# Designing a minibinder for a CBM-cenC domain-containing protein

The target is a CBM-cenC domain-containing protein from unclassified Lentisphaerota.

Target sequence: MRRYLLFCLLAAGLSLTAETLRHPITFSEGLPGWWANSKLFAVAPGEHGTELVITGDQEQEKGYQRLIGLVKDISAEQLTGQTWNMSFQALIPKLTGAVKVEVRQIGADDKSVTYNTIRLRQFDQAATWQTFSLDCKMSEKTVKIGIYITADFLAPDDQVRIRQFVLTKP

Starting binder: MPLSKEDKQNLKDFKYGYKVGKKLYDKIEKKLGRPLNEEEIQKLAKYLKNKVKKYLDREDFATMLRRLAQ

Structure prediction before any mutation:
Amino acid sequence: MRRYLLFCLLAAGLSLTAETLRHPITFSEGLPGWWANSKLFAVAPGEHGTELVITGDQEQEKGYQRLIGLVKDISAEQLTGQTWNMSFQALIPKLTGAVKVEVRQIGADDKSVTYNTIRLRQFDQAATWQTFSLDCKMSEKTVKIGIYITADFLAPDDQVRIRQFVLTKP
Amino acid sequence: MPLSKEDKQNLKDFKYGYKVGKKLYDKIEKKLGRPLNEEEIQKLAKYLKNKVKKYLDREDFATMLRRLAQ
Repeated sequence: MRRYLLFCLLAAGLSLTAETLRHPITFSEGLPGWWANSKLFAVAPGEHGTELVITGDQEQEKGYQRLIGLVKDISAEQLTGQTWNMSFQALIPKLTGAVKVEVRQIGADDKSVTYNTIRLRQFDQAATWQTFSLDCKMSEKTVKIGIYITADFLAPDDQVRIRQFVLTKP
Repeated sequence: MPLSKEDKQNLKDFKYGYKVGKKLYDKIEKKLGRPLNEEEIQKLAKYLKNKVKKYLDREDFATMLRRLAQ
């Protein structure tokens, strides 16, 4: 009797510690809470949720055009030393420049610890939505993270659409 | 949200890396009489990565140089 109760409590305890955490990254009209240094970044409605739309501009064919947002509601205890998966879908009808999608790991001193980077390039062009994902091992020094999206040298007809951006801790 | 000091420095480093990269690309292109090809771009990107010693990696420089070759 006592042996079975202890066994059940251990099993229940293990089940409770294996919980998956899912943190969607949302893009809302006007990109509230985001910082951008260019007008290349916009939000559009889509069949499967809102889409971040990144387009080239005749006057803005430049590098280092960025959209930056800090991830809220993930505690340092949930990040430090843990592996999180970054996943999103992208539609890339034309891309002669480049787009980087990055998790910036930030330490207690507010300095970068490292970056985890997915690069979207010309050979990723396709007429269909594609899934991109990366396992991001959080450093023992990491207490918060940011999402950094950088567009480099987009031609006027270049476009990247991003949807269903989610961070997951298995 | 306000940019961090590091974010501002990275922008400065990008501008500097592009300026140096463009200067060298234009000089080489003039001597060759044609745009650089991918192998030559990768060589120059490697050189720039080692010379500039900023946050930019080789592929960042290759992206800059591919734009110049267009």

All structures and binding outcomes here are computer predictions, not measurements.

## The binder's N-terminus and helices 1 and 3

Q: In round 1, is the binder with L3F, D7E, D57L and E59R a gain or a loss?

A: Seemingly a large loss, with no reliable complex predicted. D57L removes a salt bridge to target R119, and E59R puts a positive charge where the binder meets target R119 and R121. Repulsion is plausible, though no substitution is tested alone.

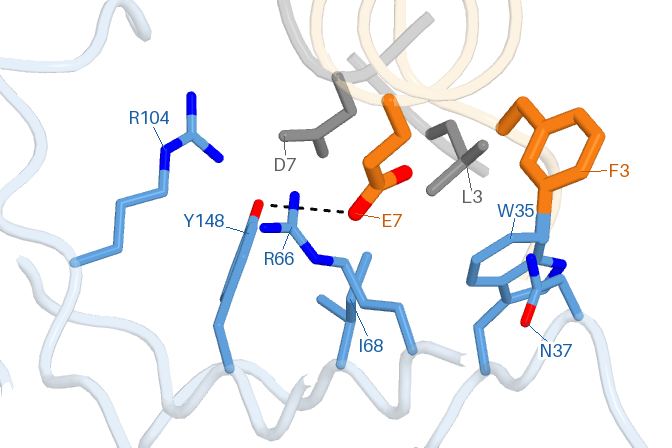
Binder D7E and L3F near target W35, R66, R104 and Y148, with old side chains gray, new ones orange and target residues blue. Each close-up shows one of several predicted models, with close polar atoms joined by dashes; the description keeps to bonds found in a majority of the models.

Q: Which direction does binding move with round 2's L3G, N10M, Y55L and T63L?

A: Sharply downward, in the prediction. Binder M10 and L63 gain contacts, but G3 has no side chain to replace leucine against target W35, and binder M1 leaves target I68 and G69. The loosened N-terminus may outweigh the gains.

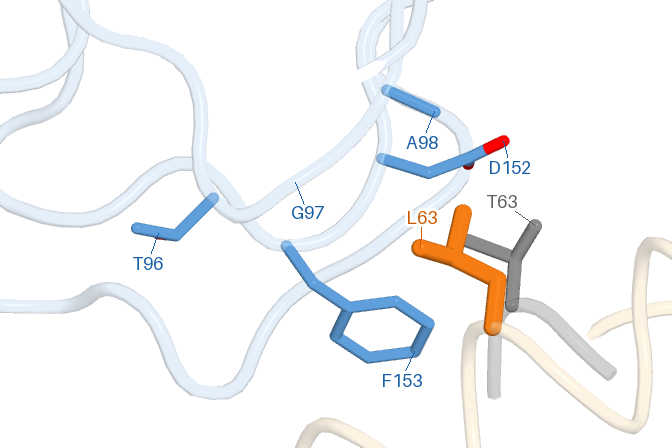
Binder T63L near target G97, A98, D152 and F153.

Q: Is round 3's E6I, Y18H and Y55F variant worth synthesizing for tighter binding?

A: No, it is predicted to bind far worse and finds no dependable pose. Isoleucine cannot make the side-chain hydrogen bonds that binder E6 offers target S112, and histidine gives target F153 a smaller ring than binder Y18 does. Either could matter.

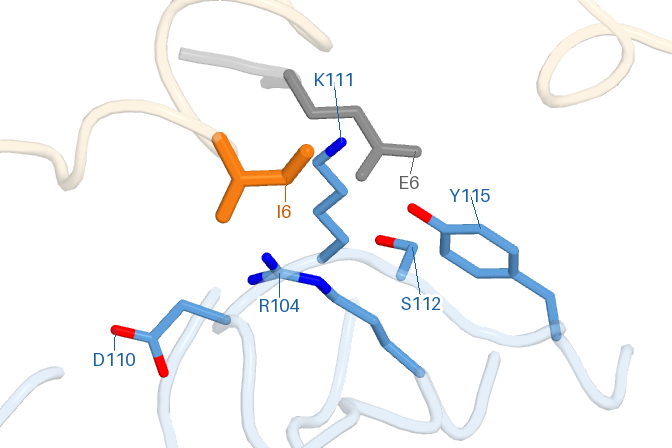
Binder E6I near target K111 and S112.

Q: Are L3G, F14M, Y55N and D57W, in round 4, likely to strengthen binding?

A: No, they are expected to weaken it greatly, and the binder's placement becomes uncertain. Possible causes include losing binder F14's ring against target G63, Y64 and F153, and binder D57's charge beside target R119.

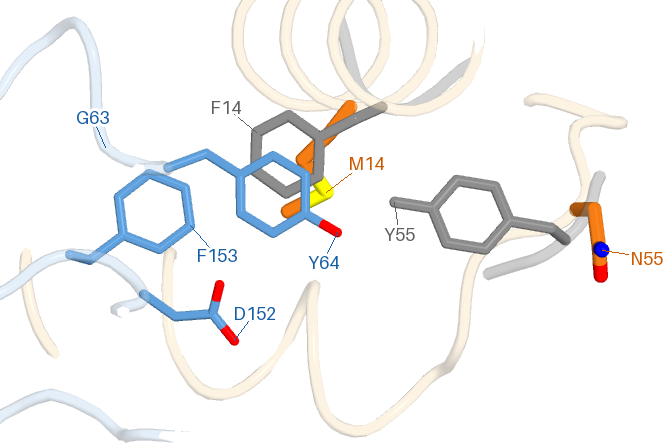
Binder F14M and Y55N near target G63, Y64 and F153.

Q: What is the binding consequence of E6K and L11Y in round 5?

A: Greatly reduced predicted binding. Binder Y11 rests on target Y64 as leucine does, but K6 gives up the hydrogen bonds to target S112. Binder D7 also trades target R104 and Y148 for R66. Charge reversal beside a basic surface is the likelier culprit.

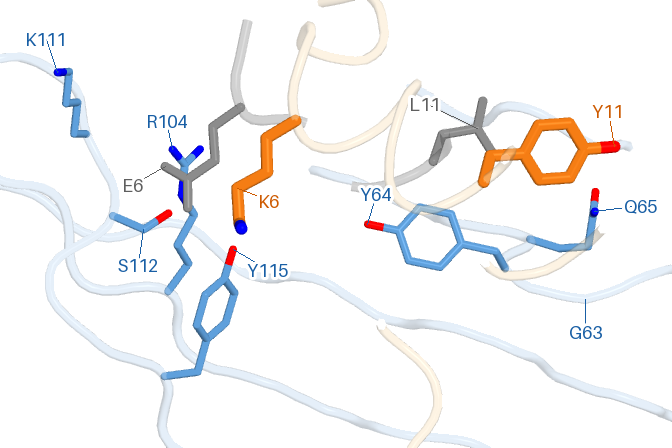
Binder E6K and L11Y near target Y64, R104, K111 and S112.

Q: Would you call round 6's M1E, F14Y, D57E and E59R a gain or a loss?

A: A large predicted loss, without a trustworthy structure to explain it. M1E charges a residue that lies against target I68, G69 and L70, while E59R again risks repulsion from target R119 and R121.

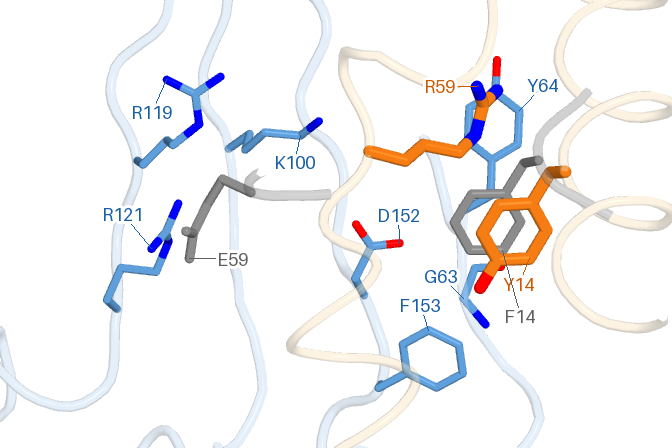
Binder F14Y and E59R near target Y64, F153, R119 and R121.

Q: Which way does binding move with P2I and N10E in round 7?

A: Upward, as modelled. Binder N10 only grazes target Y64 and Y115, whereas E10 forms salt bridges with target R66 and R104. Position 2 has no lasting contact before or after, so the charge pairing probably explains the gain. Both substitutions carry forward into the best design so far.

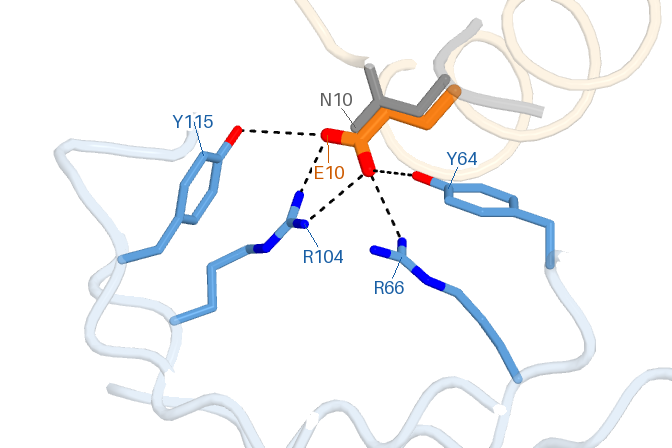
Binder N10E near target Y64, R66, R104 and Y115.

## Around target W35 and D110

Q: For tighter binding, is round 8's L3N and S4F variant worth making?

A: No, its computed binding is far worse. Binder N3 leaves target W35 to hydrogen-bond with the target D110 backbone, and position 4, previously free, puts phenylalanine on that tryptophan. Binder I2 replaces M1 against target I68 and G69. These exchanges do not obviously explain the drop.

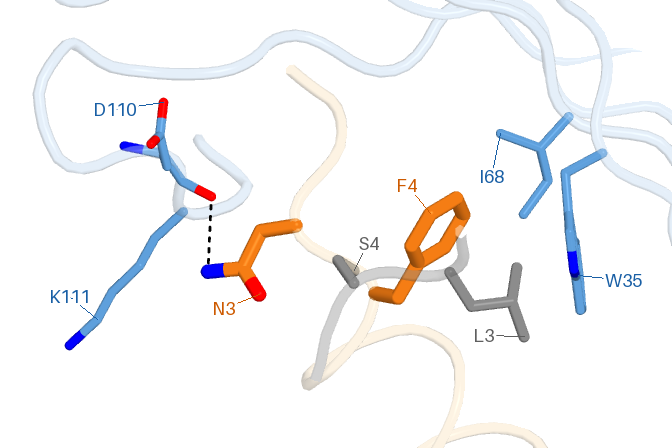
Binder L3N and S4F near target W35 and D110, with the old binder laid onto the new pose.

Q: Are L3N, S4F and D7E together, in round 9, likely to strengthen binding?

A: Yes, the prediction improves. Binder N3 and F4 again meet target D110 and W35. Where binder D7 hydrogen-bonds to target Y148, the longer E7 bridges to target R66, hydrogen-bonds with Y64 and touches I68, and the pose shifts.

Only D7E separates this variant from round 8, so it earns the credit in this setting, perhaps because its reach suits the rearranged N-terminus. It does not rescue round 1's combination. All three substitutions are kept.

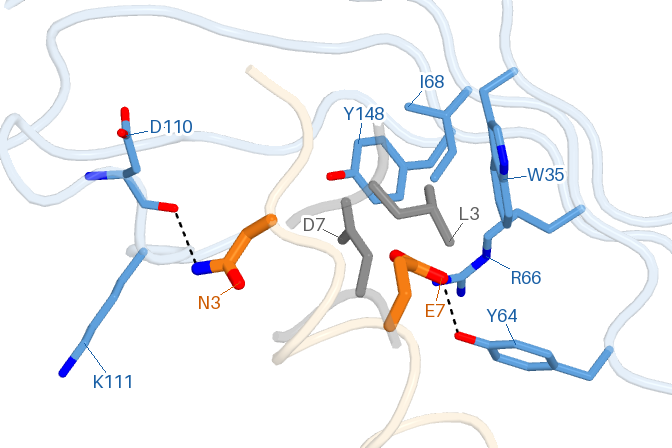
Binder D7E and L3N near target W35, Y64, R66, D110 and Y148.

## Around target R119 and F153

Q: What do E6I, D57E and D60I mean for binding in round 10?

A: Much reduced predicted binding, with no credible pose. Binder E6 hydrogen-bonds to target S112, and binder D60 pairs with target K100 and R119. An isoleucine side chain can do neither job, which probably matters more than the conservative D57E.

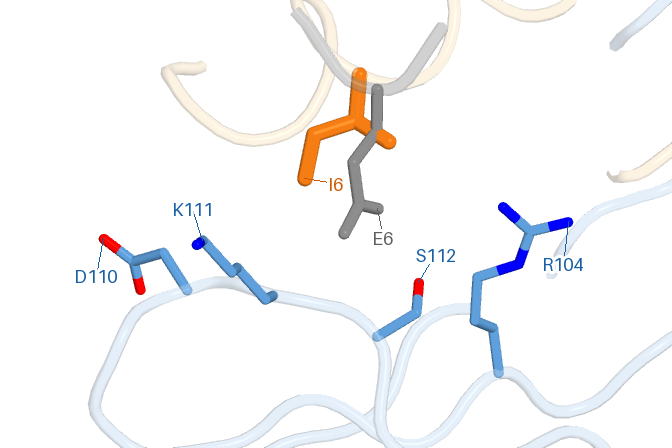
Binder E6I near target R104, K111 and S112.

Q: Is round 11's D57K, R67T and Q70N variant a gain or a loss?

A: Seemingly a loss, as computed. Binder K57 forfeits the salt bridge to target R119, and binder T67 keeps target F153 but loses the bridge to target E61. Binder position 70 has little contact either way, so the lost charge pairs are the likelier cause.

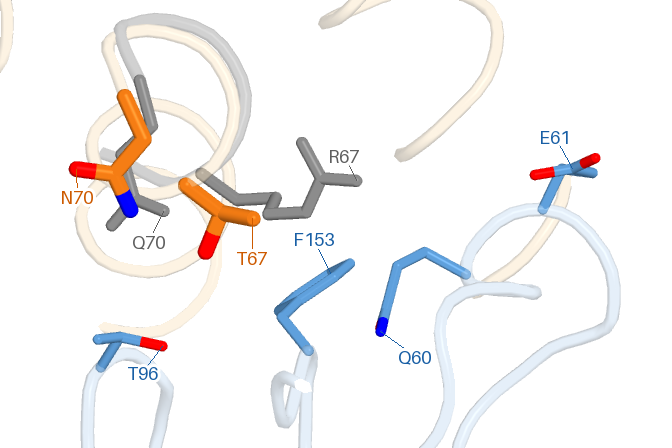
Binder R67T and Q70N near target E61, T96 and F153.

Q: Which direction does binding take with L11Y, L24A, E38D and T63V in round 12?

A: Upward, by prediction, and all four join the best design so far. Binder T63 touches target A98, while the similarly sized, nonpolar valine also meets target G97 and F153. Binder Y11 stays on target Y64, and binder E59 gains a bridge to target R119. Binder positions 24 and 38 make no stable target contact. Better hydrophobic packing is plausible, but no substitution is isolated.

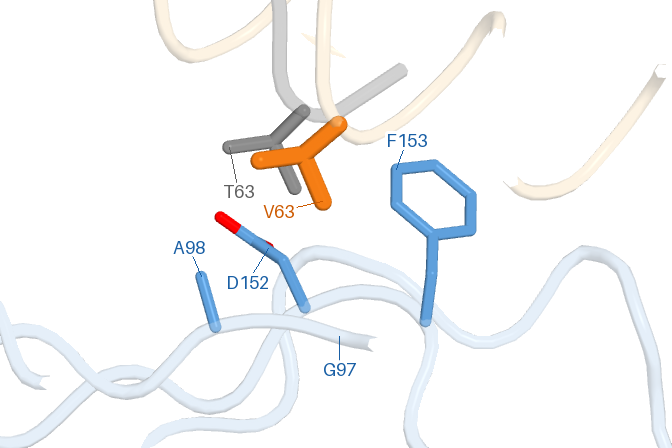
Binder T63V near target G97, A98 and F153.

Q: Does round 13's M64K and R67A variant merit synthesis for tighter binding?

A: No, it is expected to bind far worse. Both positions still touch target F153, but lysine brings a charge to that hydrophobic ring, and alanine no longer reaches target A155. Binder Y55 also loses target Y64 and R66, and binder E59 its bridge to target R119, suggesting a wider disturbance.

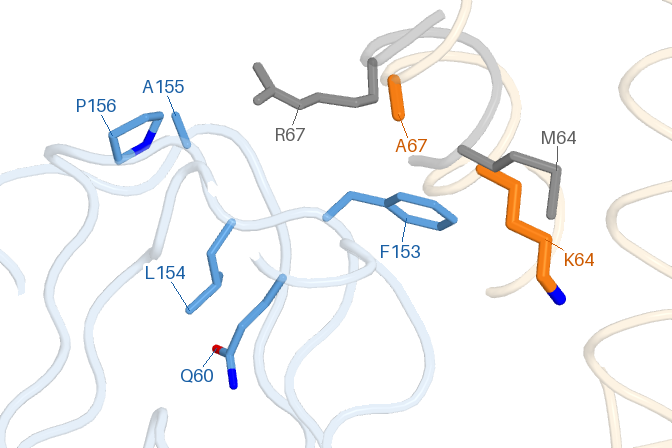
Binder R67A and M64K near target F153 and A155.

## Around target Y64 and the edges of the site

Q: Is round 14, with N3L, F4Y and D57L, likely to strengthen binding?

A: No, modelled binding weakens sharply. Binder L3 lies against target I106 and D110 without asparagine's hydrogen bond, and binder Y4 comes off target W35. Binder L57 swaps the target R119 bridge for contact with F153. The new packing apparently cannot repay these losses.

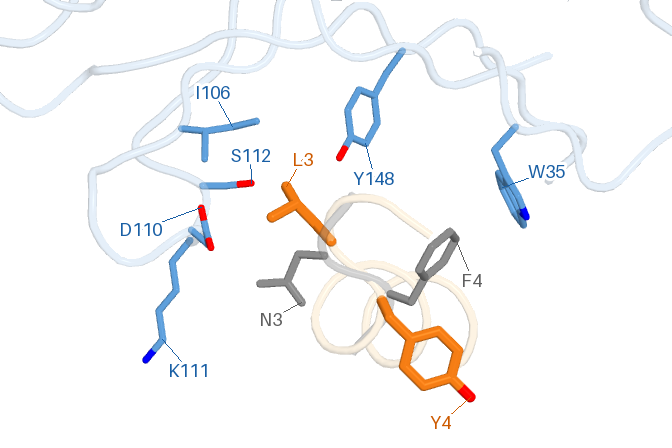
Binder N3L and F4Y near target W35, I106 and D110.

Q: How would you summarise the effect of Y11H, F14E, Y18H and D60R in round 15?

A: Greatly reduced binding is predicted. Both histidines keep contact, but binder E14 retains only target Y64, losing G63 and F153. Binder R60 pairs with target D152, yet gives up the bridges to target K100 and R119 and sits near that lysine's like charge. Both aromatic packing and charge matching appear to suffer.

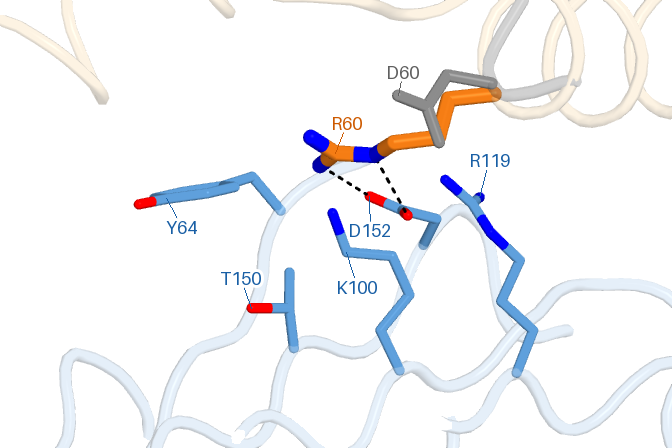
Binder D60R near target K100, R119 and D152.

Q: Do E6L, F14N, Y18H and Q70Y make round 16 a gain or a loss?

A: A large computed loss. Binder L6 touches target S112 without hydrogen bonds, and binder N14 lets go of target G63 and F153. These seem the likeliest causes, since binder H18 still meets target F153 and binder position 70 remains unengaged.

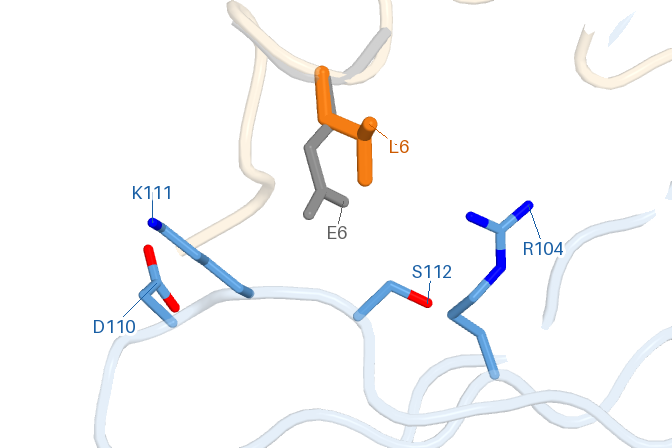
Binder E6L near target K111 and S112.

Q: Where does binding move with I2A and V63A in round 17?

A: Downward, in the prediction. Binder A2 keeps target I68 but loses W35 and L70, while binder A63 keeps target G97 but loses A98 and F153. Binder M1 replaces F4 on target W35. Alanine seems too small for one or both patches.

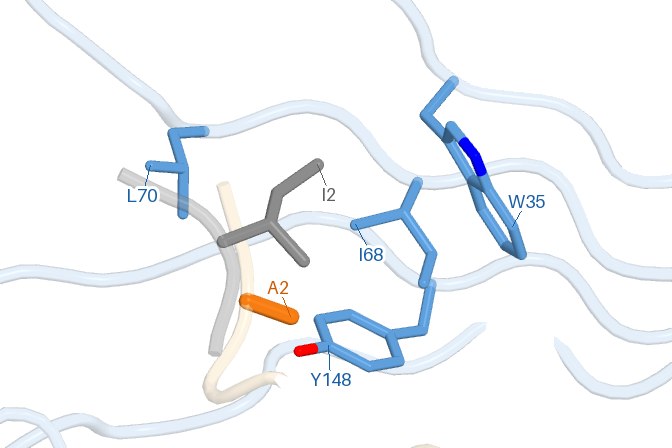
Binder I2A near target W35, I68 and L70.

Q: Is round 18's N3G and Y55V variant worth synthesizing to tighten binding?

A: No, it is predicted to bind worse. Glycine drops the hydrogen bond to the target D110 backbone. Valine lacks the ring and hydroxyl that let binder Y55 lean on target Y64 and hydrogen-bond to target R66. Either loss may be responsible.

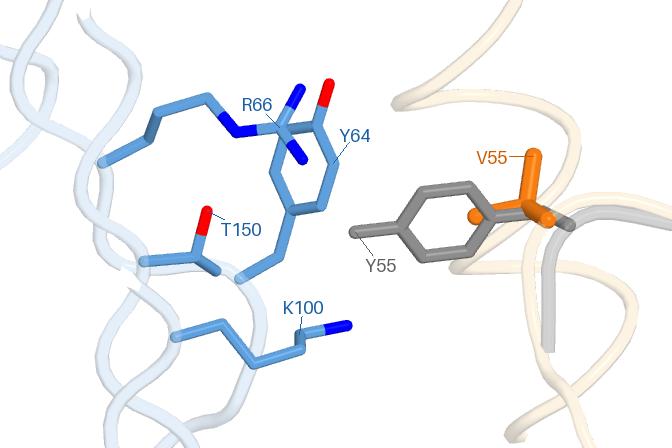
Binder Y55V near target Y64 and R66.

Q: What is the consequence of M1L and E10W in round 19?

A: Strongly reduced modelled binding. Binder position 1 only brushes target L70 and K144 either way. Binder W10 lies against target Y64 and R66 but cannot form glutamate's bridges to target R66 and R104, and binder Y55 loses its contacts. The missing acid is the probable cause, consistent with round 7.

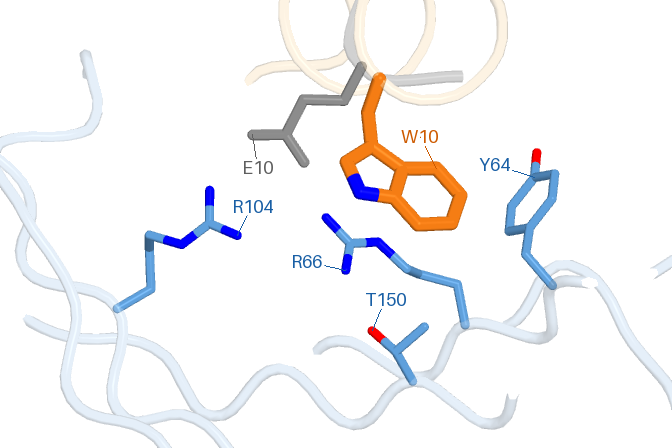
Binder E10W near target Y64, R66 and R104.

## The whole interface

The overall best design comes from round 12 and is predicted to bind far better than the start, with a confidently modelled interface. It carries P2I, L3N, S4F, D7E, N10E, L11Y, L24A, E38D and T63V.

Final binder: MINFKEEKQEYKDFKYGYKVGKKAYDKIEKKLGRPLNDEEIQKLAKYLKNKVKKYLDREDFAVMLRRLAQ

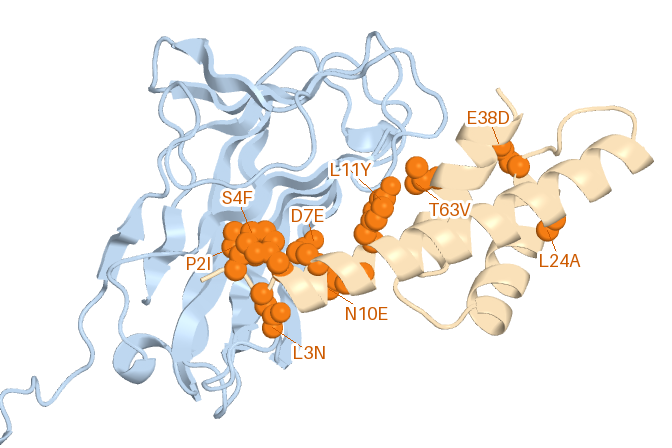
The final complex, with the target pale blue, the binder pale orange and side chains that differ from the start as orange spheres.

The predictions favor acids facing the target's basic residues: binder E7 at target R66, E10 at target R66 and R104, and D57, E59 and D60 around target K100, R119 and R121. They also favor hydrogen bonds from binder E6 to target S112, N3 to target D110, and Y55 to target R66.

Elsewhere, the favored side chains are mostly aromatic or nonpolar. Binder Y11, F14, Y18 and M64 cover target Y64 and F153, helped by the long side chain of binder R67. Binder V63 fits against target G97 and A98. Binder I2 and F4 cover the patch around target W35, although N3 and F4 are favored only alongside E7.

Because substitutions come in groups, most single-position lessons are inferences. The predictions disfavor combinations that put positive or nonpolar residues in place of the interface acids, replace binder F14 with a polar residue, add charge at binder M64, or trim packing side chains to alanine.